User: The target is the ribosomal maturation protein DarP from Actinobacillus pleuropneumoniae: MAKKRSKNEIDWTDEEEEIIWVSKSEIKRDSEHLKKLGAELIELTPQNLEKIPLDDDLKDAIRQAQSFKLEARRRQIQFIGKLLRNRDPEPIQEALDKVKNRHNQQQALLHKLELVRDQLVNMGDSSLEHLLTEHPQLDRQHLRNLIRGAQKEREANKPPKNYREIFQYLKTEIAE

The starting minibinder is: MELSKKALKVIEALKEAAEKGNGSIDVYNSIIDEYGFEDDDEEEVLFEIAKDLFGDKALEEYQ

The predicted pose of the binder on its target:
């Protein structure tokens, strides 16, 4: 991937902004990339949008797009793409990628904690000891009480309240 | 006992899951967590309804 560009257009190719090295295919891809980047920024929550290094003009344009529908939204996405062309998109893309990657890692962790909960209920003390070795901050007695409660609920065919609480406890202590 | 508005919403979600063939203990727990139940008596009723909708075996398998 050739992201090198020279700030001086008369320099050789070892600079970052050498315009003569950009092919028609790369120009088209960059334009489509910036439009896609703009569309993705519109979909962020306000909290995640604050993590992206955006100036006020760009933030305002994104927030306007979020209020628009159909054709107006499409035009605003194109406008945001043009605004991005006048800026360095790399810090923006990197921050967006981190937000998306953190979300995916969070979902994978939560799924793993569900599997750990099931191991604790089904396998008991050996699973608990392995978990405590990796996460010594966890309260052994609290977890043992929840595990026993979950086993009793299952045997009595009662609502799985302790079963749910095991996951919530693990989530609070490990994933938050 | 009379069921709260929240419990009636849960019943609708349980029915929808059953119609799609998605009945399981994980789906039941996800629905209960979504609505944030704290009343043990209402949850016992909801769990019995879920057993009727999903089948007893679907709610007995913790795997």
């Amino acid at each position: 991937m050739a992201k090198k560009r020279s700030k001086n257009e008369i320099d050789w190719t070892d600079e970052e902004e050498e315009i003569i090295w950009v092919s028609k295919s790369e120009i088209k891809r960059d334009s489509e990339h910036l439009k896609k980047l703009g569309a993705e920024l519109i979909e962020l929550t306000p909290q995640n949008l604050e993590k992206i290094p955006l100036d006020d003009d760009l933030k305002d344009a994104i927030r306007q797009a979020q209020s628009f529908k159909l054709e107006a939204r499409r035009r605003q996405i194109q406008f945001i793409g043009k605004l991005l062309r006048n800026r360095d998109p790399e810090p923006i893309q990197e921050a967006l990628d981190k937000v998306k990657n953190r979300h995916n890692q969070q979902q994978a962790l939560l799924h793993k904690l569900e599997l750990v909960r099931d191991q604790l209920v089904n396998m008991g003390d050996s699973s608990l000891e392995h978990l405590l070795t990796e996460h010594p901050q966890l309260d052994r007695q609290h977890l043992r009480n929840l595990i026993r409660g979950a086993q009793k609920e299952r045997e009595a065919n009662k609502p799985p309240k302790n079963y749910r609480e095991i996951f919530q406890y693990l989530k609070t202590e490990i994933a938050e | 006992m009379e069921l709260s508005k929240k419990a009636l919403k849960v019943i609708e979600a349980l029915k929808e899951a059953a119609e799609k063939g998605n009945g399981s203990i994980d789906v039941y727990n996800s629905i209960i967590d979504e609505y944030g139940f704290e009343d043990d008596d209402e949850e016992e009723v909801l769990f019995e309804i879920a057993k009727d909708l999903f089948g007893d075996k679907a709610l007995e398998e913790y795997q």

What is the site like?

Expert: It spans DarP's helical residues E114, L115, R117, D118, A150, E153, R154, K161, Y163, R164 and Q168, plus the loop N157, K158, P159 and P160. Residues numbered above 100 here are the target's, and the rest are the binder's. All structures and outcomes are computed, not measured.

User: What does E61R do?

Expert: E61 sits in helix 4, with unknown contacts because the starting design has no reliable placement. Predicted affinity is about unchanged, so the mutation is not kept. R61 forms a salt bridge with E153 and rests against R154, P160 and Y163, without evident benefit.

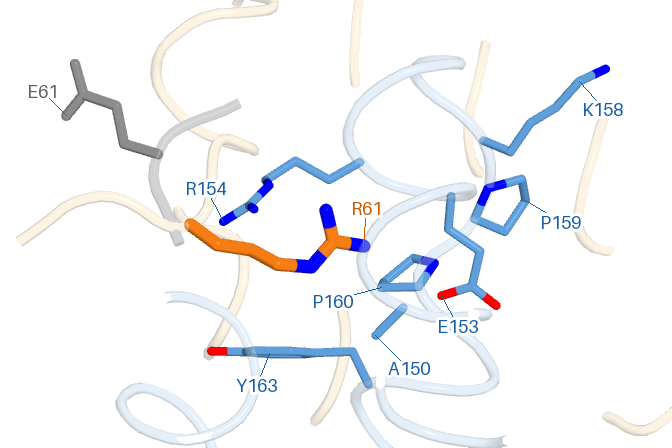
E61R near target E153, R154, P160 and Y163, with the old side chain gray, the new one orange and target residues blue. These views use one predicted model apiece and draw its polar contacts as dashes; the text goes by what most predictions agree on, which may be fewer bonds.

User: What about E61R together with F37L and E44A?

Expert: F37 is in a loop and E44 in helix 3, also with unknown contacts. Predicted affinity increases, making this the best design so far. R61 lies against R154, P160 and Y163, hydrogen bonds to the K158 backbone, and bonds to Y163 through its own backbone. A44 grazes P159, and L37 has no lasting contact. Since E61R alone is neutral, one or both additions probably matter.

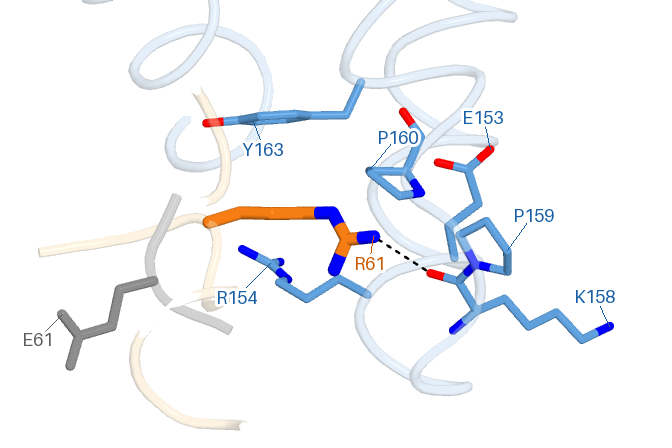
E61R near target R154, K158, P160 and Y163, with the old binder overlaid on the new pose.

User: And adding I11V and A58F?

Expert: Neither I11 in helix 1 nor A58 in helix 4 consistently touches DarP. Predicted affinity increases greatly, and both mutations carry forward. The new residues also stay off the target, but D26 gains contact with E114, and Y62 with P160 and the R154 backbone. K51 loses a bond to the N157 backbone, and R61 its packing against Y163. The binder's helices may settle differently, though neither mutation can be credited alone.

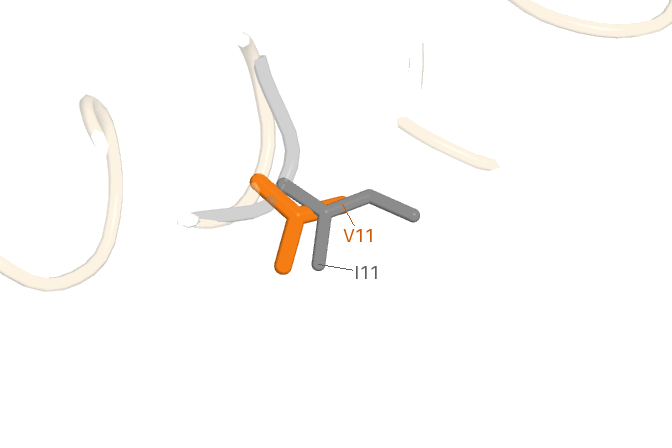
I11V, with no target residue close enough to draw.

User: How does D33Q fare?

Expert: D33, in helix 2, lies against R164 and Q168, with a salt bridge to the first and a hydrogen bond to the second. There is a slight increase in predicted affinity, so Q33 joins the best design so far. It retains only the packing against Q168, which leaves the gain unexplained.

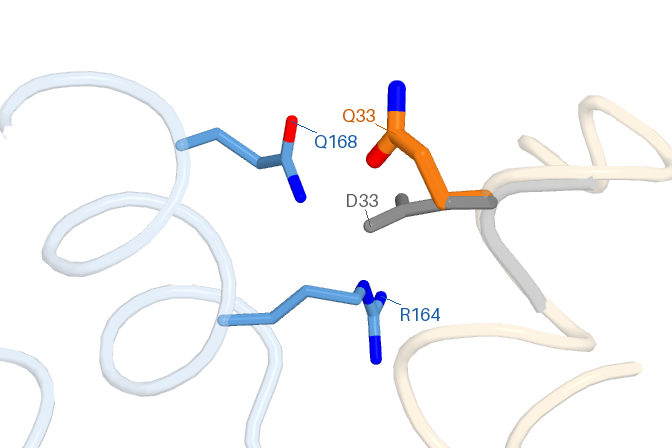
D33Q beside target R164 and Q168.

User: What happens with E43L, Y62V and Q63W?

Expert: E43 in helix 3 touches P159 and pairs with R164. Y62 in helix 4 hydrogen bonds with R154 and nestles against it, P160 and Y163, while the terminal Q63 brushes R154. Predicted affinity decreases sharply, and the variant is dropped. L43 still touches P159, V62 meets D118 and Y163, and W63 covers much of the tyrosine's former patch. R164 loses both its salt bridge to position 43 and its hydrogen bond with N29, a plausible part of the cost.

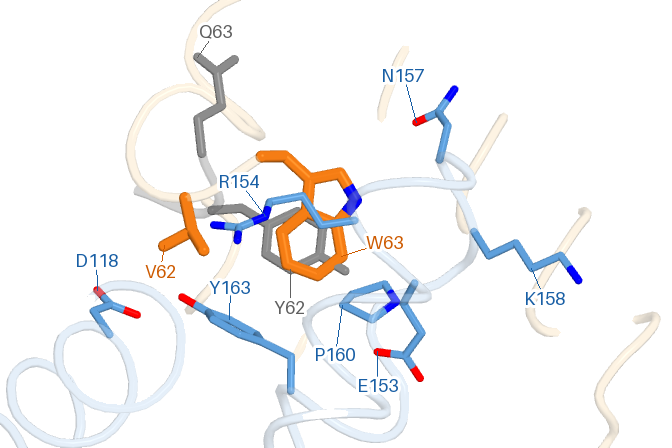
Y62V and Q63W among target D118, E153, R154, P160 and Y163.

User: And D26H with R61K?

Expert: D26 in helix 2 forms a salt bridge with R117, close to the like-charged E114. R61 now pairs with E114 and D118, near R117. Predicted affinity decreases, so neither mutation stays. H26 only skims R117 and Y163, and K61 has no stable contact. Losing these charge pairs probably hurts, though the two effects cannot be separated.

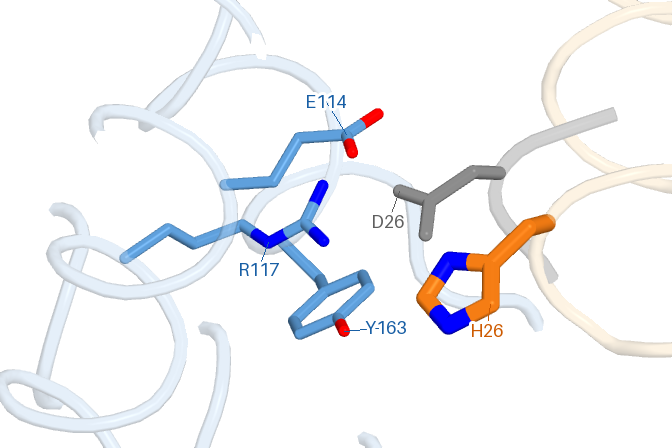
D26H near target E114, R117 and Y163.

User: What about F47Q?

Expert: F47 in helix 3 lies across K158, P159 and P160. This mutation brings a large decrease in predicted affinity and is discarded. The binder can no longer be placed reliably, suggesting that the proline-rich loop needs a broad nonpolar face that glutamine lacks.

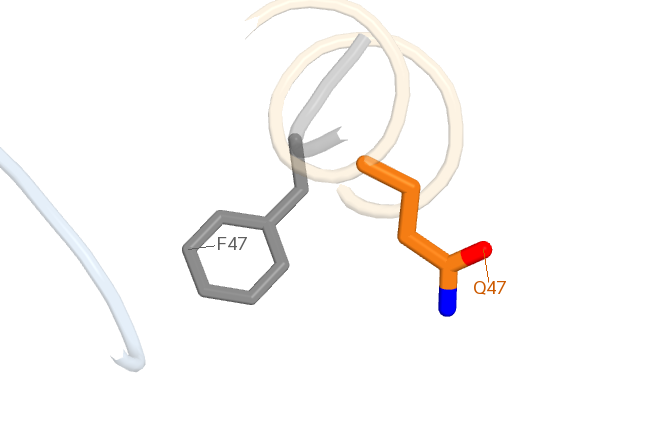
F47Q, with the old binder overlaid on the new pose and no target residue close enough to draw.

User: What does N29T do?

Expert: N29 in helix 2 touches R164 and hydrogen bonds to it. Predicted affinity decreases, so asparagine stays. T29 contacts Y163 and R164 without that bond, and Y62 loses its bond to the R154 backbone. Q33 picks up a bond to R164, apparently too little to compensate for threonine's shorter reach.

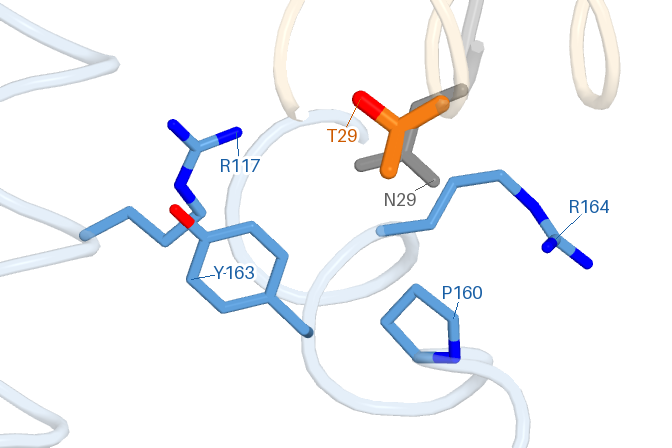
N29T near target Y163 and R164.

User: And D26W?

Expert: D26 is the partner of R117, next to E114. Predicted affinity decreases steeply, and the mutation is set aside. No dependable binding arrangement emerges. Tryptophan removes the negative charge and may be too bulky for this polar patch.

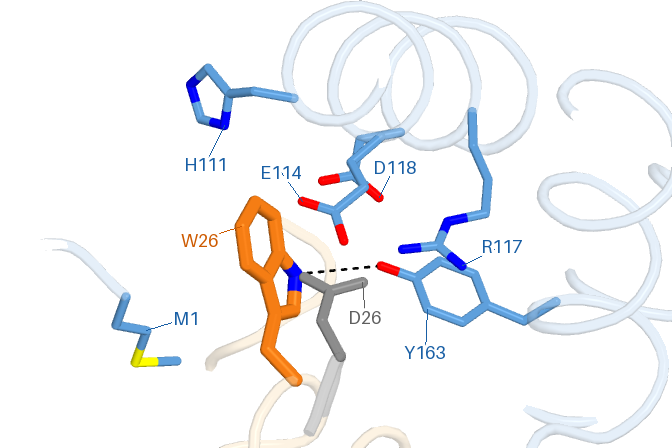
D26W with target E114, R117, D118 and Y163.

User: How about R61V with Y62W?

Expert: R61 bridges to E114 and D118, while Y62 sits against R154, P160 and Y163. The pair decreases predicted affinity and is not kept. W62 extends to A150 and E153 but lacks the hydrogen bonds with R154, and V61 hardly reaches D118 and Y163. The wider ring seemingly cannot offset the lost polar interactions.

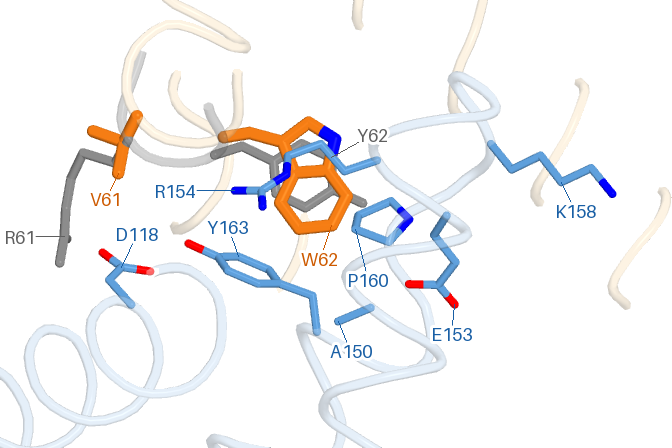
R61V and Y62W near target D118, A150, E153, R154, P160 and Y163.

User: What about I32F and Y62F?

Expert: I32 in helix 2 leans on R164, and Y62 both packs and hydrogen bonds at R154. Predicted affinity holds about level, leaving the best design so far in place. F32 still meets R164, and F62 contacts E153, R154, P160 and Y163 without hydrogen bonds. Packing may therefore matter more than the tyrosine hydroxyl.

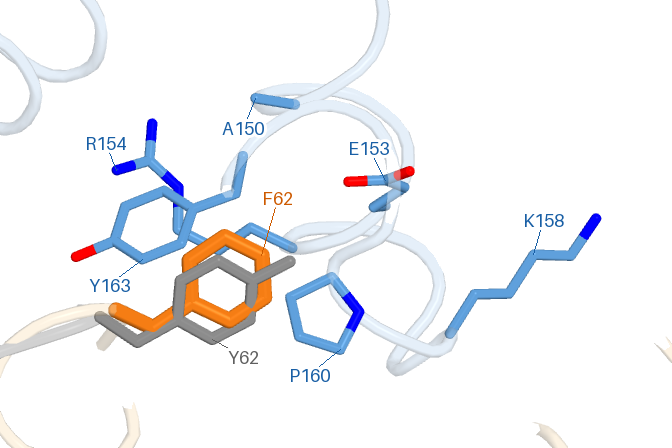
Y62F against target E153, R154, P160 and Y163.

User: And Y62F with K51H and Q63D?

Expert: K51 in helix 3 hydrogen bonds to N157, Y62 occupies its usual patch, and Q63 grazes R154. Predicted affinity decreases greatly, so all three are dropped. H51 and D63 make no persistent contact. F62 keeps R154 and P160, but both it and I25 lose Y163, while F47 and L59 gain contact with N157. Y62F is tolerated in the previous variant, so suspicion falls on K51H, Q63D or the combination.

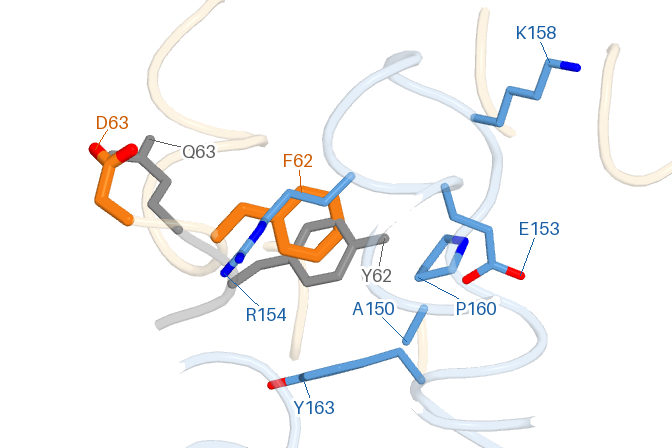
Y62F and Q63D near target R154, P160 and Y163.

User: What do D26H, N29L and A44I do together?

Expert: D26 pairs with R117, N29 bonds to R164, and A44 lightly touches P159. A large decrease in predicted affinity rules the variant out. Its placement is uncertain, so new contacts are unknown. Replacing the partners of two target arginines is a likely cause, and I44 might also crowd the loop.

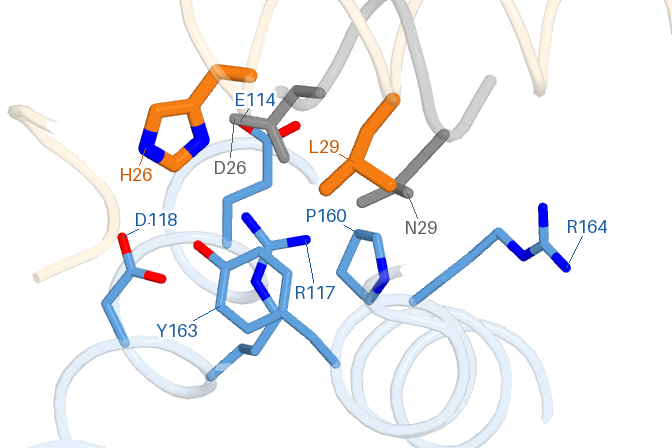
N29L and D26H with target E114, R117, Y163 and R164.

User: How does Y62M fare?

Expert: Y62 rests on R154, P160 and Y163, with hydrogen bonds to R154. Predicted affinity is essentially unchanged, and tyrosine stays. M62 covers the same residues and still bonds to R154 through its own backbone, suggesting that an aromatic ring is optional here.

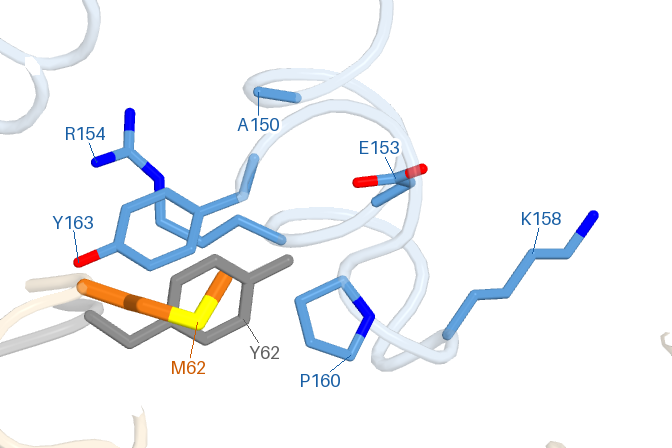
Y62M against target R154, P160 and Y163.

User: And Q33I with D40W?

Expert: Q33 touches Q168, and D40 in helix 3 forms a salt bridge with K161. Predicted affinity stays about the same, so neither mutation is adopted. I33 contacts R164 and Q168, and W40 lies along K161. E43 gains a salt bridge to K161, which may make up for the lost one.

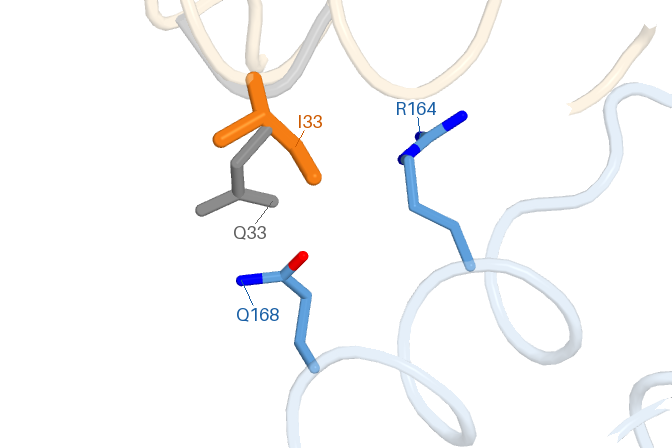
Q33I beside target R164 and Q168.

User: Which design is best overall?

Expert: It carries I11V, D33Q, F37L, E44A, A58F and E61R: MELSKKALKVVEALKEAAEKGNGSIDVYNSIIQEYGLEDDDEEAVLFEIAKDLFGDKFLERYQ

Its predicted affinity is far higher than the starting design's, and its interface is modelled with moderate confidence.

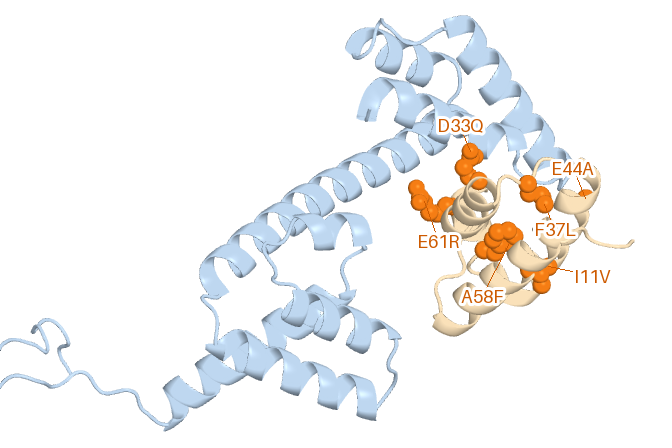
The final complex, with DarP pale blue, the binder pale orange and side chains that differ from the start as orange spheres.

User: What does this target want from a binder?

Expert: The predictions favor nonpolar packing around the target's P159, P160 and Y163, supplied by F47, I25, Y28 and a sizeable residue at 62. Tyrosine or methionine suits that position, and probably phenylalanine. Around this center they favor matched polar partners: D26 for R117, R61 for E114 and D118, N29 and E43 for R164, and possibly K51 for N157. Support for E43, K51 and R61 comes only from combined mutations.

Positions 32, 33 and 40 appear more tolerant, while V11 and F58 are favored as a pair despite lying outside the interface. The predictions argue against glutamine at 47, tryptophan at 26, threonine at 29, and removing salt bridges without a replacement.